# Fitting a nanobody to an acidic, aromatic surface

How should a binder cover a site where acids sit beside greasy side chains? Carboxylates are costly to take out of water without a polar partner, while aromatic rings, leucine and methionine favor burial. The Knr4/Smi1-like domain-containing protein from Mucilaginibacter presented both demands in one patch.

Target sequence: MGDWIKEAIAFWDECEVKMKPPATAADFEKAETILSFSFPDDFKALYAVVNGFDDYEWQEYMFSFWSLNRIIEEFVESENKNIIGFCDFLIMSHVIGFKRNAVGIFNDYSTDYEPIALTFMEAIGMINSGSREIY

Starting nanobody: QLQLVESGGGLVQAGGSLRLSCTASGRTKSMGWFRQGPGKEREFVALITKLRGDTYYADSVKGRFTISRDNAKNTLYLQMNSLKSEDTAVYYCAAKSAEGRGPSEDDYWGKGTRVTVSS

Every structure and effect on binding below came from computation, with designs compared by an interface score rather than by experiment.

Numbering runs sequentially along each chain, not by an antibody scheme. Mutated residues always belong to the nanobody, mostly to its binding loops, CDR1 to CDR3. Each step began from the best design so far.

## 1. Lys29→Phe/Ser30→Lys/Arg101→Lys

In CDR1, Lys29 formed a salt bridge with target Glu57 and hydrogen bonds to the target backbone at Cys15 and Glu16. Ser30 bonded to target Glu60's backbone and touched target Met62, while Arg101 in CDR3 only grazed the surface.

The variant ranked far worse and was dropped. It could not be placed reliably, but losing Lys29's polar bonds was one plausible cost.

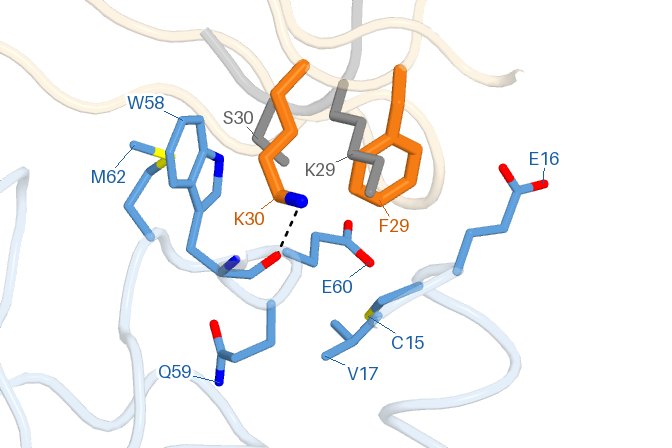
Lys29→Phe/Ser30→Lys near target Cys15, Glu16, Glu60 and Met62, with old side chains gray, new ones orange and target residues blue. These views use one predicted model apiece and draw its polar contacts as dashes; a bond that most other predictions lack is treated as absent in the text.

## 2. Leu51→His/Ala95→Trp/Tyr108→Phe

Leu51 in CDR2 lay against target Glu14 and Glu60. In CDR3, Ala95 skimmed target Trp58, and Tyr108 contacted target Tyr56, Trp58 and Ile91, hydrogen-bonding to that tyrosine's backbone.

This combination was inferior by the score, and its position was uncertain. Tryptophan may have been too bulky, or Tyr108's hydroxyl may have been missed.

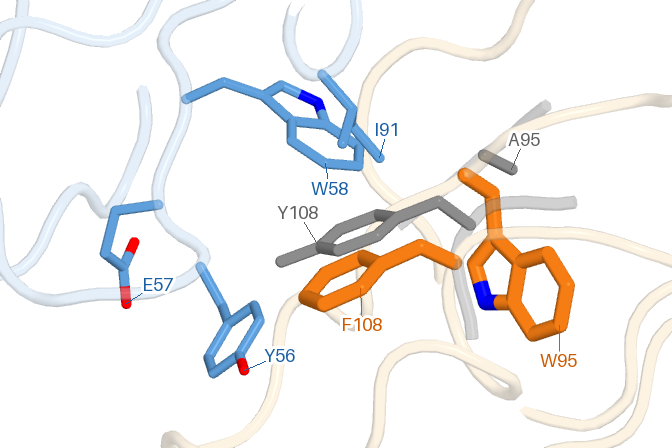
Ala95→Trp/Tyr108→Phe beside target Tyr56, Trp58 and Ile91.

## 3. Leu47→Tyr/Leu51→Val

Framework residue Leu47 nestled against target Tyr61, Met62 and Tyr135, while Leu51 met target Glu14 and Glu60.

The pair ranked worse. No dependable arrangement emerged, so crowding by the larger tyrosine remained only a guess.

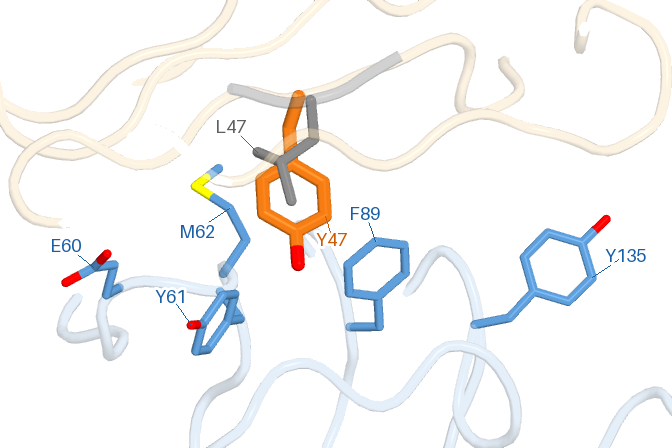
Leu47→Tyr among target Tyr61, Met62, Phe89 and Tyr135.

## 4. Ser30→Arg/Lys50→Arg/Gly102→Val

Ser30 sat against target Glu60 and Met62. Lys50 in CDR2 and Gly102 in CDR3 made glancing contact with target Glu60 and Tyr56, respectively.

These mutations were predicted to destabilize the complex greatly, and left no trustworthy contacts to inspect. Arginine may not have fitted serine's space, or valine may have restricted the loop.

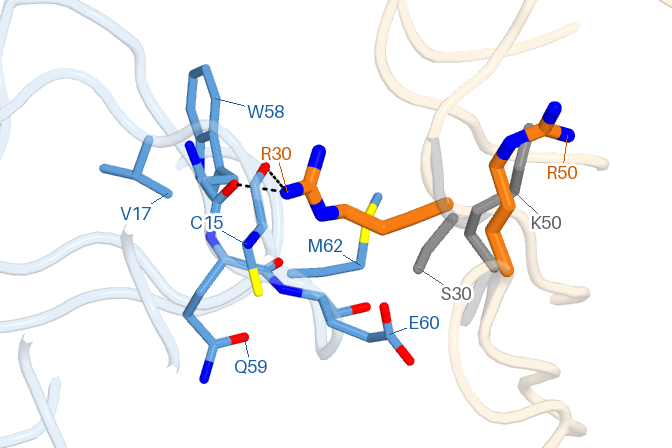
Ser30→Arg/Lys50→Arg near target Trp58, Glu60 and Met62.

## 5. Lys29→Tyr/Ser30→Leu/Lys96→Ala

Lys29 and CDR3's Lys96 both paired with target Glu57, and Lys96 also lay along target Tyr56 and Trp58. Ser30 bonded to the target backbone.

By the score, the result was far inferior. Its geometry was unresolved, though removing three polar side chains could have cost several bonds at once.

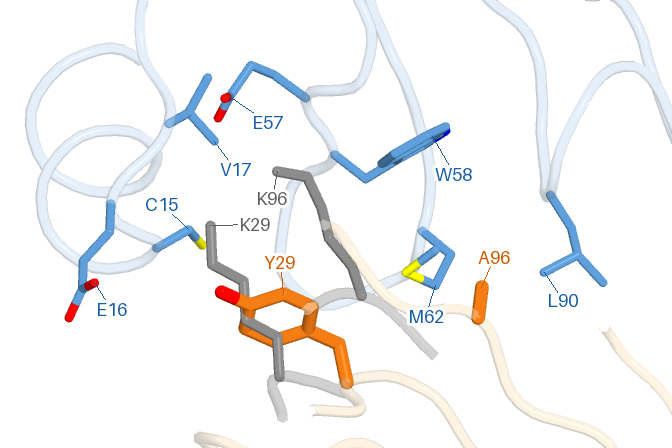
Lys29→Tyr/Lys96→Ala with target Glu16, Glu57, Trp58 and Met62.

## 6. Lys29→Tyr/Thr49→His/Arg52→Val

Lys29 linked target Cys15, Glu16 and Glu57. In CDR2, Thr49 rested on target Glu60 and Tyr61, and Arg52 hydrogen-bonded to both.

The design ranked far worse, without a credible placement. Rings at positions 29 and 49 may have obstructed a close approach.

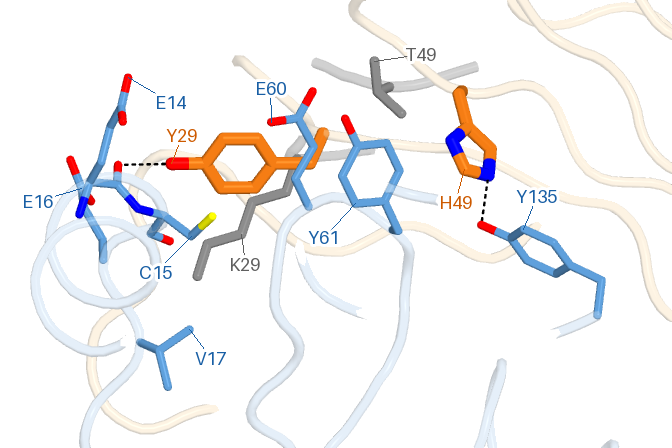
Lys29→Tyr/Thr49→His near target Cys15, Glu16, Glu60 and Tyr61.

## 7. Lys29→Asn/Arg52→Ile/Glu105→Met

Lys29 reached target Glu57, Arg52 bonded to target Glu60 and Tyr61, and Glu105 in CDR3 leaned on target Ile91.

This set ranked worse, leaving the starting nanobody as the best design so far. The new contacts were uncertain, but removing two basic residues may have suited the acidic site poorly.

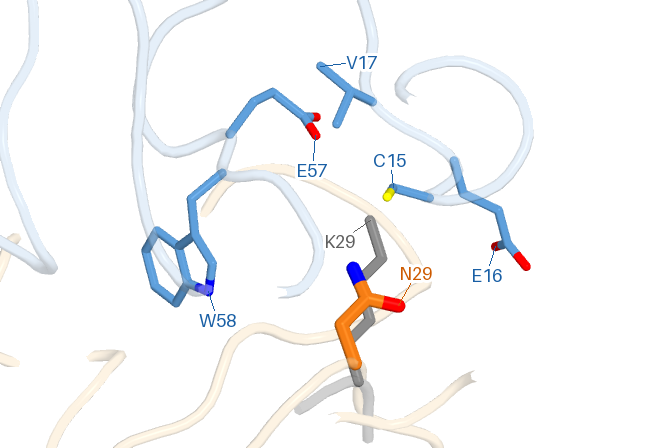
Lys29→Asn beside target Cys15, Glu16 and Glu57.

## 8. Lys96→Met/Ser104→Asp

Besides its salt bridge to target Glu57, Lys96 touched target Trp58 and bonded to target Tyr56's backbone. Ser104 in CDR3 only brushed that tyrosine.

The variant ranked better and was carried forward. Met96 gave up the polar bonds and settled against target Trp58 and Met62, while Asp104 stayed peripheral. An uncharged chain probably suited those hydrophobic neighbors, although neither mutation was tested alone.

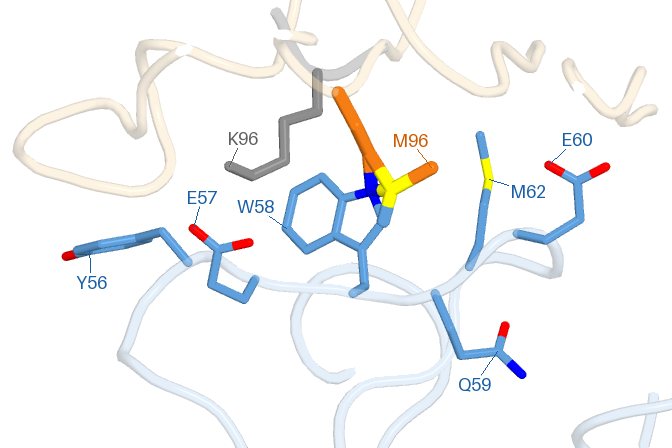
Lys96→Met with target Tyr56, Glu57, Trp58 and Met62.

## 9. Leu47→Val/Thr49→Arg/Arg52→Tyr

Leu47 now touched target Met62 and Tyr135. Thr49 lay against target Tyr61 and hydrogen-bonded to target Glu60, as did Arg52's backbone.

A large predicted destabilization followed, and the binding geometry was unclear. Although arginine can pair with glutamate, position 49 may have lacked room for it, as with histidine earlier.

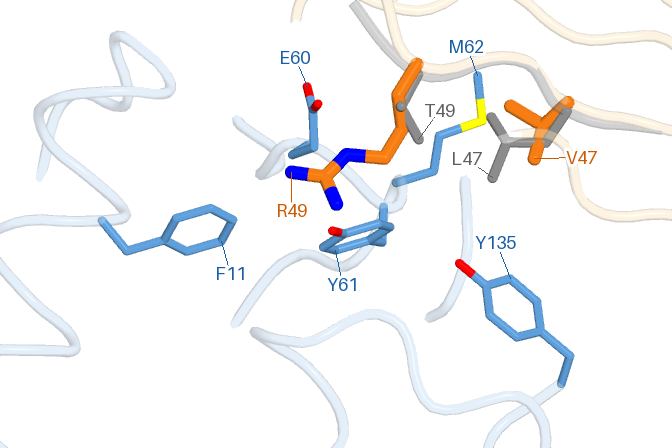
Leu47→Val/Thr49→Arg laid onto the earlier design's pose, near target Glu60, Tyr61, Met62 and Tyr135.

## 10. Lys50→Trp/Asp104→Ser/Glu105→Ala

Lys50 held target Glu60 through a backbone hydrogen bond. Asp104 skimmed target Tyr56, and Glu105 rested on target Ile91.

Far superior by the score, this became the best design so far. Trp50 kept the backbone bond and covered target Cys15 and Glu16. Ala105 and the restored Ser104 only grazed target Tyr56, while nanobody Phe44 traded target Phe89 for Tyr135. The gain may have come from burying the broad indole ring, removing an acid from beside isoleucine, or both.

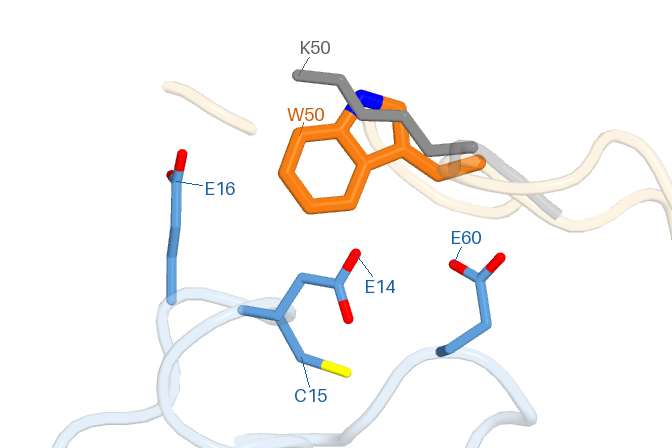
Lys50→Trp near target Glu14, Cys15, Glu16 and Glu60.

## 11. Trp50→Arg/Met96→Lys/Arg101→Pro

Trp50 covered target Cys15 and Glu16, Met96 met target Trp58 and Met62, and Arg101 now lay against target Tyr56.

The variant ranked far worse. Arg50 gained a salt bridge to target Glu16, nanobody Lys29 regained one to target Glu57, and Lys96 bonded to the target backbone again. Pro101 made no lasting contact. The added polar bonds apparently could not offset lost packing or a loop constrained by proline.

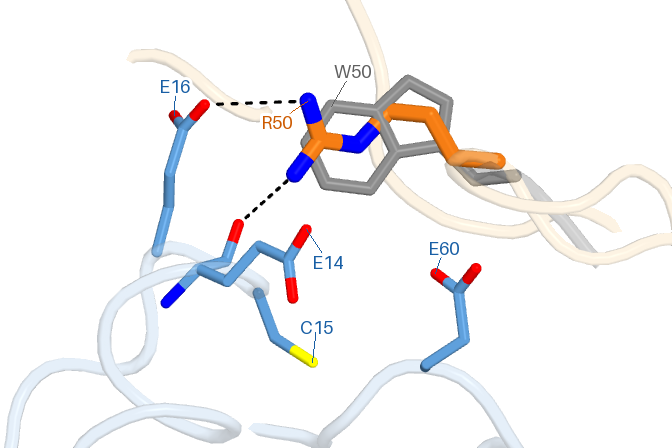
Trp50→Arg near target Glu14, Cys15, Glu16 and Glu60.

## 12. Trp50→Ala/Ala105→Glu

Trp50 lay across target Cys15 and Glu16, whereas Ala105 scarcely reached target Tyr56.

Together the mutations were predicted to destabilize the complex. Ala50 retained only the backbone bond to target Glu60, and Glu105 returned to target Ile91. This fitted the interpretation of step 10, but still did not separate the two positions.

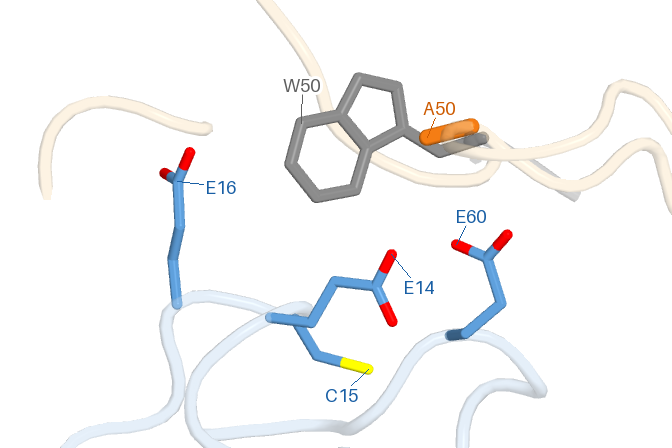
Trp50→Ala near target Glu14, Cys15, Glu16 and Glu60.

## 13. Lys29→Ser/Leu51→Asn/Gly102→Met

Lys29 bonded to target Cys15's backbone, Leu51 contacted target Glu14, Cys15 and Glu60, and Gly102 brushed target Tyr56.

The result was far inferior by the score and could not be positioned with confidence. Serine may have lacked lysine's reach, and asparagine leucine's nonpolar surface; replacing glycine could also have strained CDR3.

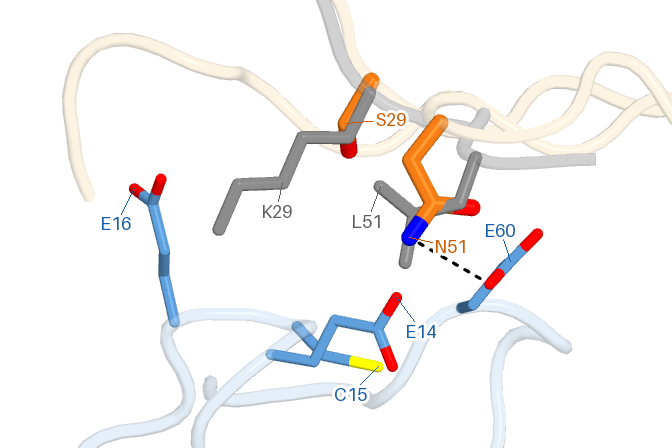
Lys29→Ser/Leu51→Asn beside target Glu14, Cys15, Glu16 and Glu60.

## 14. Asp54→Glu/Arg101→Tyr/Ser104→Asp

Nanobody Asp54 in CDR2 lightly touched target Tyr61. Arg101 leaned on target Tyr56, which Ser104 only skimmed.

This design ranked far worse, and the nanobody shifted. Glu54 hydrogen-bonded to target Tyr61 and nanobody Arg52 paired with target Glu14, but Tyr101 and Asp104 made only marginal contact. Nanobody Lys29, Phe44 and Leu47 lost their links to target Cys15, Leu90 and Tyr135, respectively. Those losses probably outweighed the new bonds.

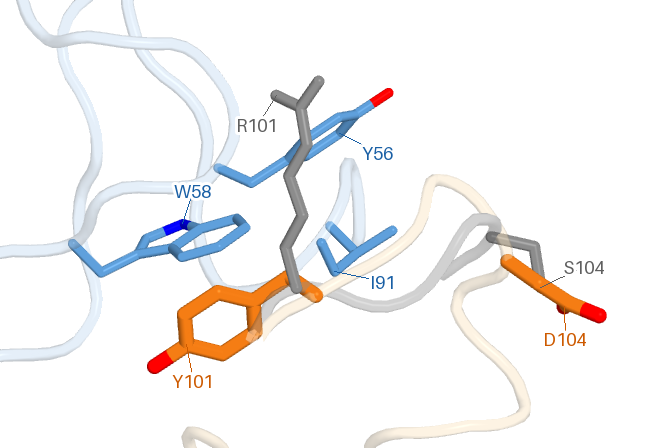
Arg101→Tyr/Ser104→Asp near target Tyr56, Trp58 and Ile91, with the old binder laid onto the new pose.

## 15. Leu51→Gln/Arg52→Lys

Leu51 rested against target Glu14, Cys15 and Glu60, and Arg52 hydrogen-bonded to target Tyr61.

The pair ranked worse. Both positions kept their backbone bonds to target Glu60. Gln51 added hydrogen bonds to target Glu14 and Glu60 but lost contact with Cys15, while Lys52 dropped the bond to target Tyr61. The new bonds may not have repaid the cost of stripping water from glutamine.

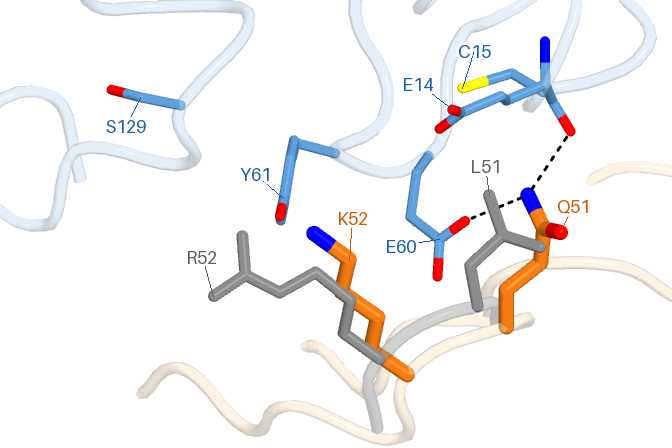
Leu51→Gln/Arg52→Lys with target Glu14, Cys15, Glu60 and Tyr61.

## What this target wants from a binder

The best design came from step 10 and carried Lys50→Trp/Lys96→Met/Glu105→Ala. It ranked far better than the start, with a moderately confident predicted interface.

Final nanobody: QLQLVESGGGLVQAGGSLRLSCTASGRTKSMGWFRQGPGKEREFVALITWLRGDTYYADSVKGRFTISRDNAKNTLYLQMNSLKSEDTAVYYCAAMSAEGRGPSADDYWGKGTRVTVSS

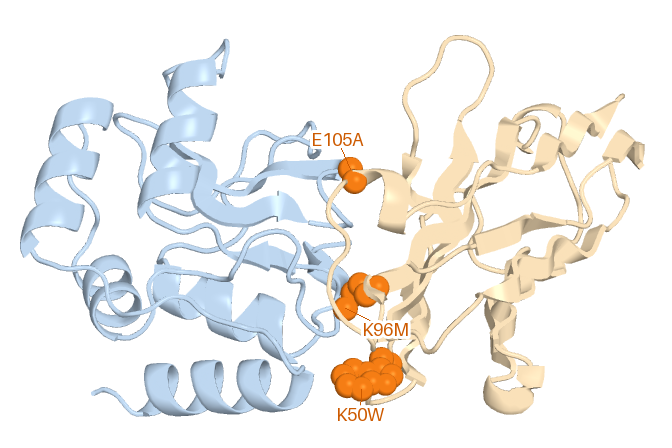
The final complex, with the target pale blue, the nanobody pale orange and Lys50→Trp/Lys96→Met/Glu105→Ala as orange spheres.

Despite the site's acidity, the predictions favored nonpolar coverage: a broad aromatic at nanobody position 50 over target Cys15 and Glu16, methionine at 96 against target Trp58 and Met62, and a small neutral residue at 105. None of these was tested alone.

They also favored keeping the nanobody's Lys29, small polar residues at 30 and 49, leucines at 47 and 51, and arginines at 52 and 101, with the backbone of 50–52 bonded to target Glu60. The nanobody's own Tyr56, along with Phe34, Phe44 and Trp109, supplied aromatic contacts that were never varied.

Combinations that enlarged positions 30, 49 or 102, or replaced Lys29 or Leu51, consistently ranked worse. The predictions argued against those changes, and against trading existing packing for extra salt bridges or hydrogen bonds.